A phenylalanine on a helix of the target, a response regulator from Nibrella saemangeumensis, lies at the heart of the site examined here. Around it are a second phenylalanine, several aliphatic side chains and a rim of polar groups. The binder was a helical miniprotein of 64 residues. All structures and binding effects described here were predicted by computation, and none was measured.

Target sequence: MSSIRNSLIYIVDDHHPDRQLLLYELEKQCTNCHIIGFVSGSSLFSILQDTSRHRLPNLILLSLHMQGVDGPAILDFIKTNPVFRRIPVIIMAHRASPEEVMLSYDKGSTAFMNKPQSAAQAETMVAVINHYWLDVAELPMGYK

Starting binder sequence: QKKNSPEDELRMYKLAAKLSRNGFDRSDEEIEEMIRGAFPGDEEAVQEMLAYVENQKRLMAEMQ

Backbone model:
Amino acid sequence: MSSIRNSLIYIVDDHHPDRQLLLYELEKQCTNCHIIGFVSGSSLFSILQDTSRHRLPNLILLSLHMQGVDGPAILDFIKTNPVFRRIPVIIMAHRASPEEVMLSYDKGSTAFMNKPQSAAQAETMVAVINHYWLDVAELPMGYK
Amino acid sequence: QKKNSPEDELRMYKLAAKLSRNGFDRSDEEIEEMIRGAFPGDEEAVQEMLAYVENQKRLMAEMQ
């Protein structure tokens, strides 16, 4: 009997169809996951700064391109913070220049993935995330 | 729905990164001055940033 994991995953993406596709696939494939979707950096900032009432996520899926505060600014905030920098962040984009990919890794992203363009691609991407980052990999746990 | 402008949100993230980069080693008075200077006349943003700093200092103390 495998141990039960209660993974907390944040999806930060202002594009409703993209966010909902990932949320649906994660909920379908990861039975021991809590997934919280954020439409903006403002709501994410509020949750992260009130960690006395919320445990930290085990994984953040962060859209590179968003209106307002974009992915690189959020990534920099997370990775310069002594408490948050241990949270793995996967950056996602439909399109990114090689320079944007390089900058994401320079700022400390754990991985960079293309956003799925179909339900089949989303199923495959989430299967990889679920198996590697949520099951096989030993991830830092935030506060309990 | 409460919204900060996109420019205000970016400013919050940049200031938060700046304050945390040195482990919040500035005095409380200096931190408050920086926050109020970044958000002049916006008491809600100031209080949000002050709460962020306070919570981060608590979390850092608990890591020891």
């Amino acid at each position: 009997m495998s141990s039960i994991r209660n993974s907390l995953i944040y999806i930060v993406d202002d594009h409703h169809p993209d966010r909902q596709l990932l949320l649906y696939e994660l909920e379908k494939q990861c039975t021991n996951c809590h997934i919280i979707g954020f439409v903006s950096g403002s709501s994410l900032f509020s949750i992260l700064q009130d960690t006395s009432r919320h445990r930290l996520p085990n994984l953040i899926l962060l859209s590179l391109h968003m209106q307002g505060v974009d992915g690189p600014a959020i990534l920099d905030f997370i990775k310069t913070n002594p408490v948050f920098r241990r949270i793995p962040v996967i950056i996602m984009a439909h399109r990114a220049s090689p320079e944007e990919v390089m900058l994401s890794y320079d700022k400390g992203s754990t991985a960079f993935m293309n956003k799925p363009q179909s339900a089949a691609q989303a199923e495959t991407m989430v299967a990889v995330i679920n198996h590697y980052w949520l099951d096989v990999a030993e991830l830092p746990m935030g506060y309990k | 729905q409460k919204k900060n402008s996109p420019e205000d949100e970016l400013r919050m993230y940049k200031l938060a990164a700046k304050l945390s980069r040195n482990g919040f080693d500035r005095s409380d008075e200096e931190i408050e001055e920086m926050i109020r200077g970044a958000f002049p006349g916006d008491e809600e943003a100031v209080q949000e940033m002050l709460a962020y700093v306070e919570n981060q200092k608590r979390l850092m103390a608990e890591m020891q």

The binder met the target with its first and third helices. From the first, Tyr13 lay against the target's Gly41, Phe45, Val69, Ile74 and Phe77. From the third, Tyr52 touched the same phenylalanines, while Leu59, Met60 and Met63 covered a patch formed by the target's Thr51, Pro82, Val83 and Tyr143. Each mutant of the binder was built on the best design so far, called the reference, and compared with it.

The mutant Asn4Pro/Ala16Arg was predicted to bind far more weakly, and no reliable complex could be modelled. Asn4, in a loop, had only grazed the target's Ser42, whereas Ala16 had rested against the target's Phe45 and Phe77. A long, charged arginine plausibly fits poorly against those rings, although the proline may also have contributed.

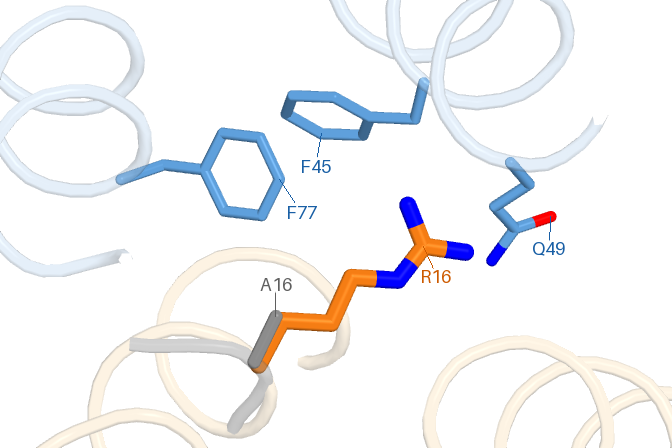
Ala16Arg beside the target's Phe45, Gln49 and Phe77, with the old side chain gray, the new one orange and target residues blue. Here and below, any dashes link polar atoms that lie close in one sampled model; the text follows the consensus of the predictions, so the two can differ.

Tyr13Phe left predicted affinity about the same. The ring kept all its packing partners, but removing the hydroxyl eliminated hydrogen bonds to the target backbone at Gly41 and Phe45. A few contacts elsewhere also lapsed. The ring therefore appeared to matter more than its hydroxyl.

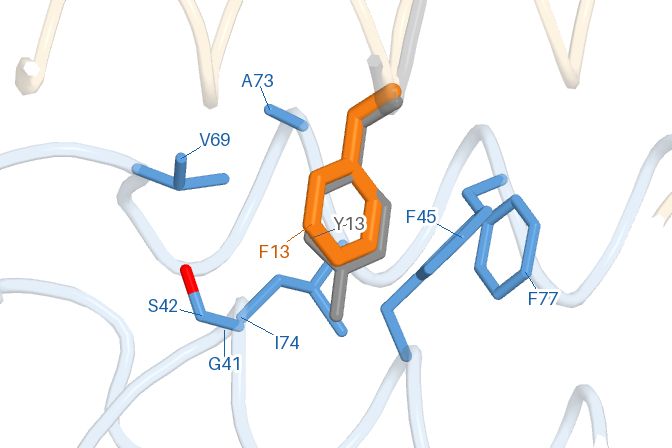
Tyr13Phe among the target's Gly41, Phe45, Val69, Ile74 and Phe77.

Tyr13Phe/Glu48Asn likewise drew level with the reference in the prediction. Phe13 packed as before. In the third helix, Glu48 had touched the target's Phe45 and hydrogen-bonded to its Ser46, while the shorter asparagine merely brushed its Gln49. Those glutamate contacts seemed dispensable, though a new hydrogen bond from the binder's Glu9 to the target's Ser42 backbone may have compensated.

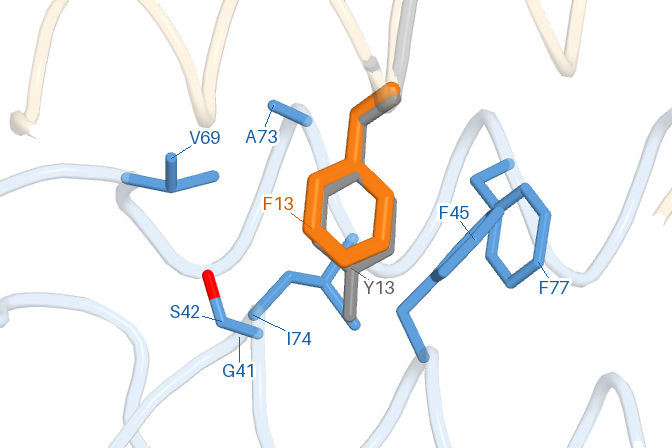
Tyr13Phe in the double mutant, with the target's Gly41, Phe45, Val69 and Phe77.

With Glu62Ile, predicted affinity decreased sharply, and the binder's placement became uncertain. Glu62, late in the third helix, had made no lasting contact with the target, so the contacts do not explain the result. Isoleucine favors helices less than glutamate does, and an effect on the binder itself is possible.

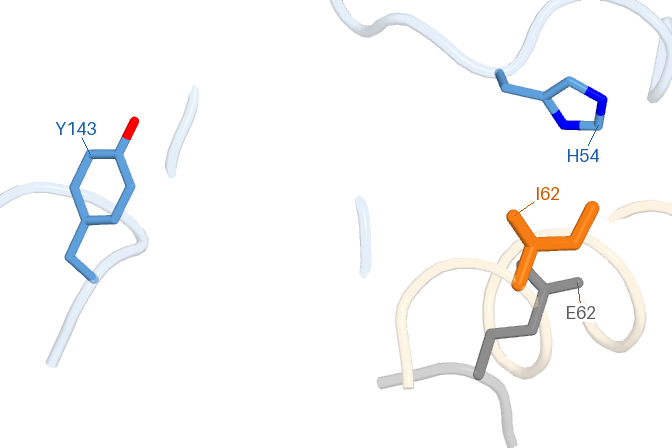
Glu62Ile near the target's His54 and Tyr143.

Gln56Glu/Leu59Tyr came out far behind in the prediction and had no dependable binding mode. Gln56 had hydrogen-bonded to the target's Asn81 and touched its Phe84, and Leu59 had lain against its Thr51 and Val83. A charge beside an aromatic ring and extra bulk on a small patch could each have been costly.

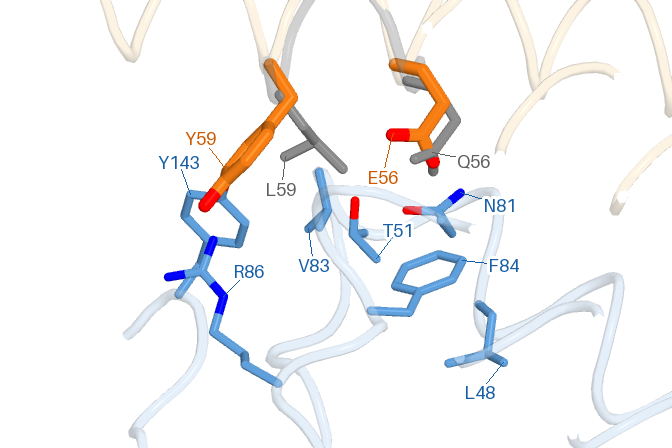
Gln56Glu/Leu59Tyr laid onto the earlier design's pose, near the target's Thr51, Asn81, Val83 and Phe84.

Leu10Val/Tyr52Glu was also predicted to bind much more weakly, without a well-defined complex. Leu10 had scarcely reached the target's Val69 and Ala73. Tyr52, in contrast, had packed against the target's Phe45, Gln49 and Phe77 and hydrogen-bonded to its Gln49 and Asn81. Replacing that ring with a carboxylate was the likelier cause, but it was not tested alone.

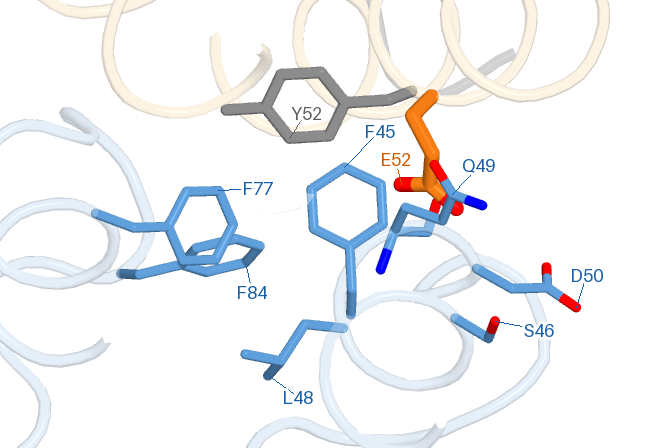
Tyr52Glu laid onto the earlier design's pose, beside the target's Phe45, Gln49 and Phe77.

For Gln56Leu, predicted affinity was essentially unchanged. Leucine gave up the hydrogen bond to the target's Asn81 and the contact with its Phe84, and only skimmed its Asn81 and Val83. The glutamine's hydrogen bond was apparently not essential, but a nonpolar side chain was not in itself an advantage.

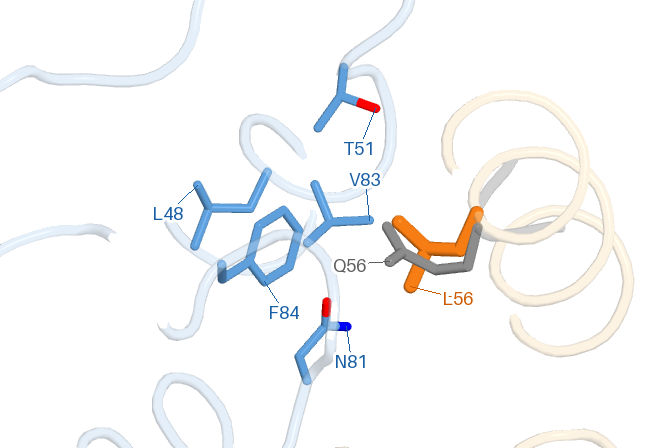
Gln56Leu near the target's Asn81, Val83 and Phe84.

Ala16Tyr/Ala17Tyr caused a large decrease in predicted affinity and left the docking unresolved. Both alanines faced the target from the first helix, Ala16 against its Phe45 and Phe77, and Ala17 just within reach of its Asp76, Phe77 and Thr80. Two large rings probably needed more room than this close approach allowed.

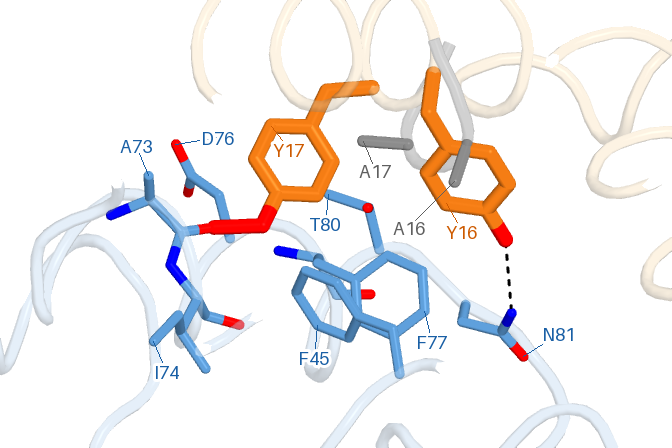
Ala16Tyr/Ala17Tyr facing the target's Phe45, Asp76, Phe77 and Thr80.

Ala17Val/Ala51Lys was predicted to bind more tightly and became the reference. Valine packed against the target's Asp76, Phe77 and Thr80, which alanine had hardly reached. Lys51 made no steady contact, where Ala51 had grazed the target's Gln49. The binder's Ser20 also settled against the target's Thr80, while its Pro6, Glu9 and Ala16 lost some packing. Filling a small gap at position 17 is the natural interpretation, although the lysine's share is unknown.

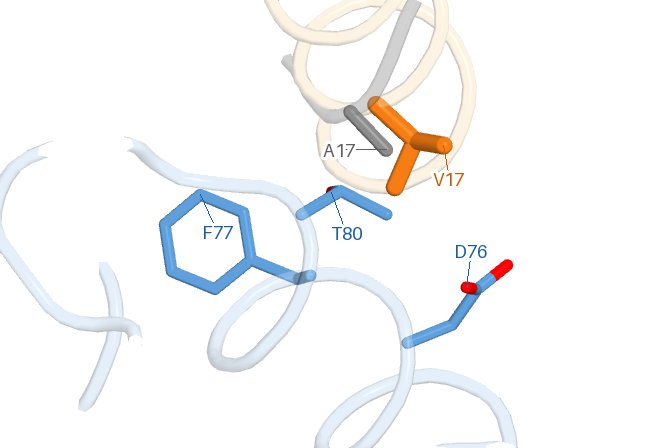
Ala17Val beside the target's Asp76, Phe77 and Thr80.

Against this new reference, Asn55Asp/Met60Arg came out behind in the prediction. Asn55, in the third helix, had hydrogen-bonded to the backbone of the target's Gln49, and aspartate lost that bond, perhaps because it lacks the amide's donor group. Arg60 still touched the target's Pro82, as methionine had, but brought a charge to a nonpolar contact.

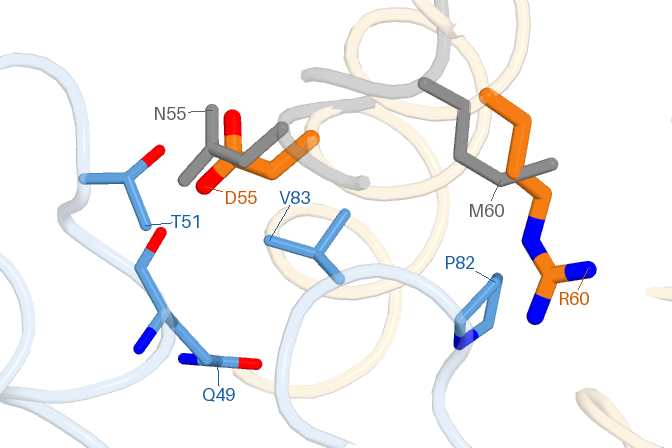
Asn55Asp/Met60Arg near the target's Gln49, Thr51, Pro82 and Val83.

Predicted affinity decreased steeply with Glu9Ile/Ala16Asp, for which no trustworthy arrangement emerged. Glu9, early in the first helix, had packed against the target's Ser42 and formed a hydrogen bond with it that isoleucine cannot make. Aspartate put a charge where Ala16 had met the target's Phe77. Either mismatch could have been responsible.

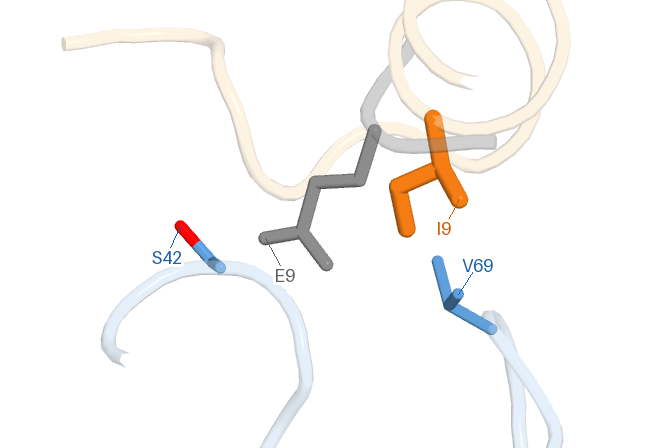
Glu9Ile laid onto the earlier design's pose, beside the target's Ser42 and Val69.

Tyr13Leu/Asn55Glu was predicted to bind more weakly. Leucine kept contact with the target's Phe45 and Phe77 and reached its Ala73, but lost its Gly41, Val69 and Ile74 along with the backbone hydrogen bonds. Glu55 exchanged the bond to the target's Gln49 for contact with its Ser52. Leucine seemed to fill the pocket less completely than a ring, though both mutations may have counted.

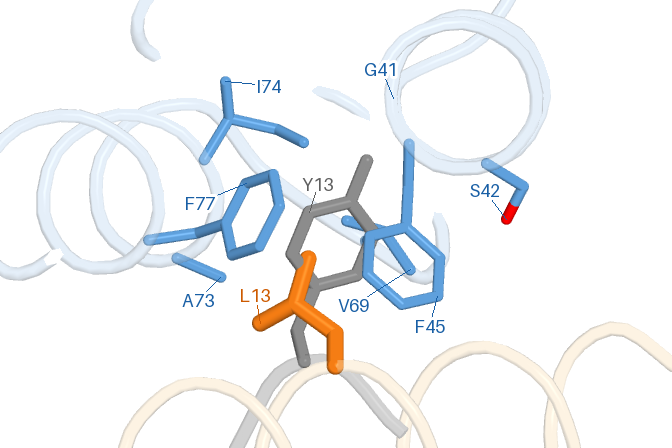
Tyr13Leu among the target's Gly41, Phe45, Val69, Ala73, Ile74 and Phe77.

Glu9Leu/Tyr52Met fell far behind in the prediction, with no credible model of the complex. Leucine removed the hydrogen bond to the target's Ser42. Methionine, although hydrophobic, offered neither a flat ring for the target's Phe45 and Phe77 nor a hydroxyl for its Asn81. The two losses could not be separated.

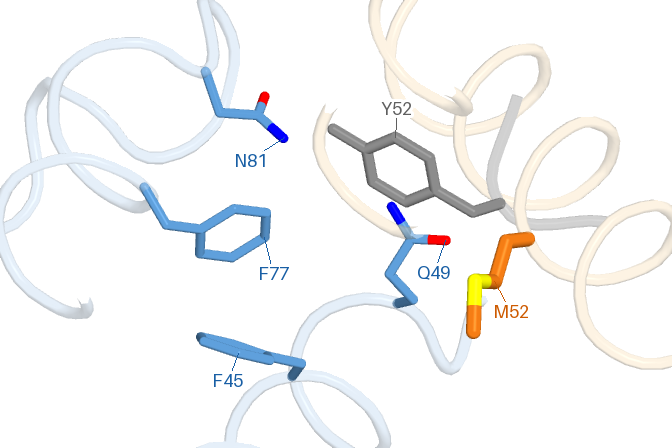
Tyr52Met beside the target's Phe45, Gln49, Phe77 and Asn81.

For Leu10Phe/Asn55Phe, predicted affinity decreased greatly. Phe10 packed against the target's Val69, which leucine had only brushed, and Phe55 against its Leu48, Gln49 and Thr51. However, the hydrogen bond from position 55 was gone, as were the binder's Tyr13 bond to the target's Phe45 backbone and its Ser20 packing on the target's Thr80. The added bulk may have disturbed the seating of the helices.

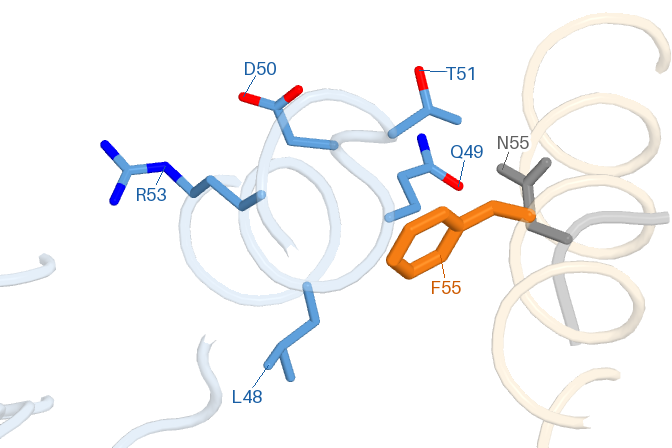
Asn55Phe near the target's Leu48, Gln49 and Thr51.

Glu9Val/Met49Ile was predicted to bind much more weakly and could not be placed with confidence. Valine could not preserve the hydrogen bond to the target's Ser42, and a stiffer isoleucine replaced the methionine that had touched its Phe45. Both new residues branch close to the backbone, which may also have strained their helices.

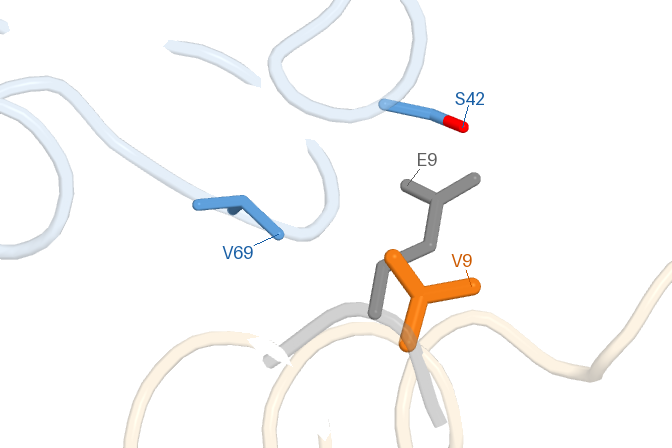
Glu9Val laid onto the earlier design's pose, near the target's Ser42 and Val69.

With Asn4Phe/Gln56Met, predicted affinity increased, and both mutations were carried forward. Position 4 had no steady target contact before or after. Met56 traded the hydrogen bond to the target's Asn81 for packing against its Gln49, Val83 and Phe84, and the binder's Glu48 gained a hydrogen bond to that Gln49. A long, flexible methionine may reach surface that leucine had missed, although an indirect effect of Phe4 cannot be excluded.

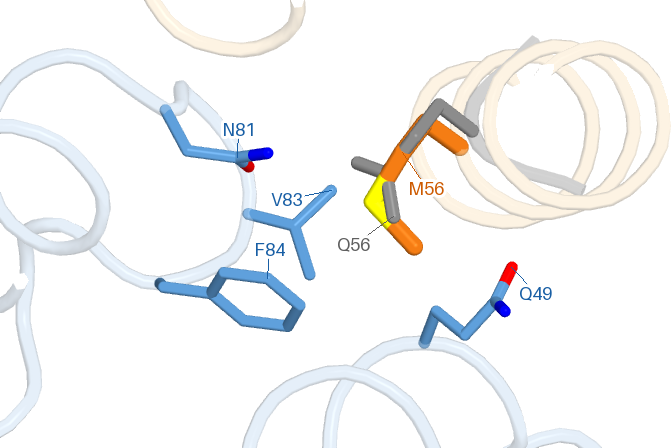
Gln56Met among the target's Gln49, Asn81, Val83 and Phe84.

Tyr13Phe, made on this reference, came out ahead in the prediction and was retained. Once again the ring kept its packing and shed the hydrogen bonds to the target's Gly41 and Phe45, while the binder's Met49 lost contact with Phe45. The contacts do not explain why a previously neutral mutation now helped. Its effect apparently depended on the rest of the binder.

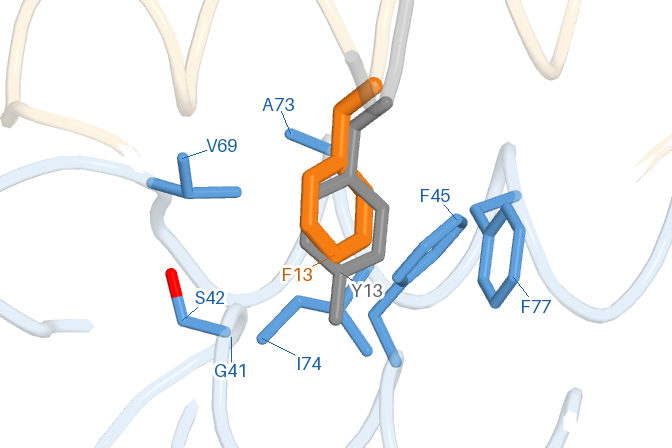
Tyr13Phe on the updated reference, among the target's Gly41, Phe45, Val69, Ile74 and Phe77.

Asp8Glu/Ser20Ala lowered predicted affinity. Neither acid at position 8 made lasting contact with the target. Ser20, in the first helix, had hydrogen-bonded to both the backbone and the side chain of the target's Thr80, whereas alanine kept only the packing against its Asn81. The missing hydroxyl was the more probable cause.

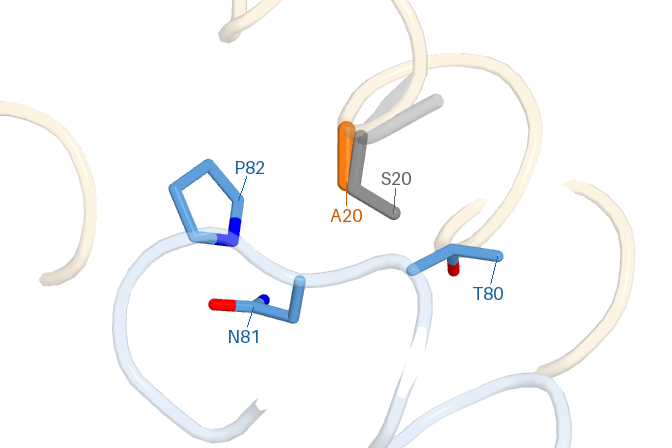
Ser20Ala beside the target's Thr80, Asn81 and Pro82.

Met63Phe was predicted to bind far more weakly. Near the end of the third helix, methionine had touched the target's Val83 and Tyr143, but phenylalanine touched only Tyr143. The rigid ring presumably could not adapt to both surfaces as the flexible chain had.

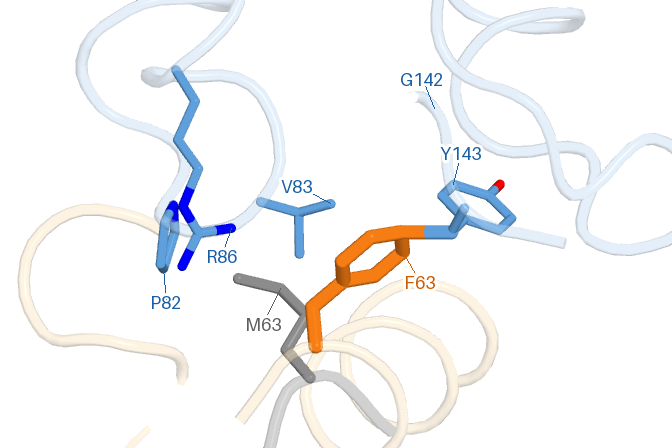
Met63Phe near the target's Val83, Arg86 and Tyr143.

The best design overall was thus Asn4Phe/Tyr13Phe/Ala17Val/Ala51Lys/Gln56Met. It was predicted to bind far more tightly than the starting binder, and its interface was modelled with confidence.

Final binder sequence: QKKFSPEDELRMFKLAVKLSRNGFDRSDEEIEEMIRGAFPGDEEAVQEMLKYVENMKRLMAEMQ

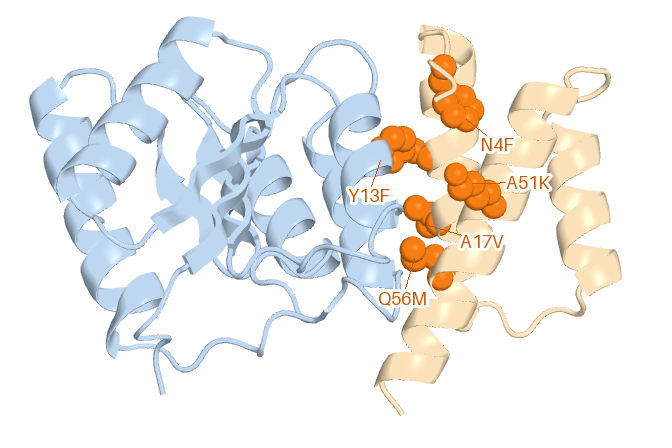
The whole final complex, with the target pale blue, the binder pale orange and side chains that differ from the start shown as orange spheres.

For this target, the predictions favored aromatic rings at binder positions 13 and 52, set against the target's Phe45 and Phe77. Phenylalanine was at least as good as tyrosine at 13, while the tyrosine at 52 also hydrogen-bonded to the target's Asn81. Nearby, they favored small nonpolar residues, alanine at 16 and valine at 17. Along the third helix, Met56, Leu59, Met60 and Met63 supplied adaptable hydrophobic cover for the target's Pro82, Val83, Phe84 and Tyr143. At the rim, the favored designs kept hydrogen bonds from Glu9 to the target's Ser42, from Ser20 to its Thr80 and from Asn55 to its Gln49 backbone.

The predictions disfavored bulk or charge at binder position 16, loss of the ring at 13 or 52, and removal of those rim hydrogen bonds, although this evidence came from double mutants. Single mutants argued against phenylalanine at 63 and isoleucine at 62. Added hydrophobic surface was favored where it appeared to fit the available space while leaving the polar anchors at 9, 20 and 55 in place.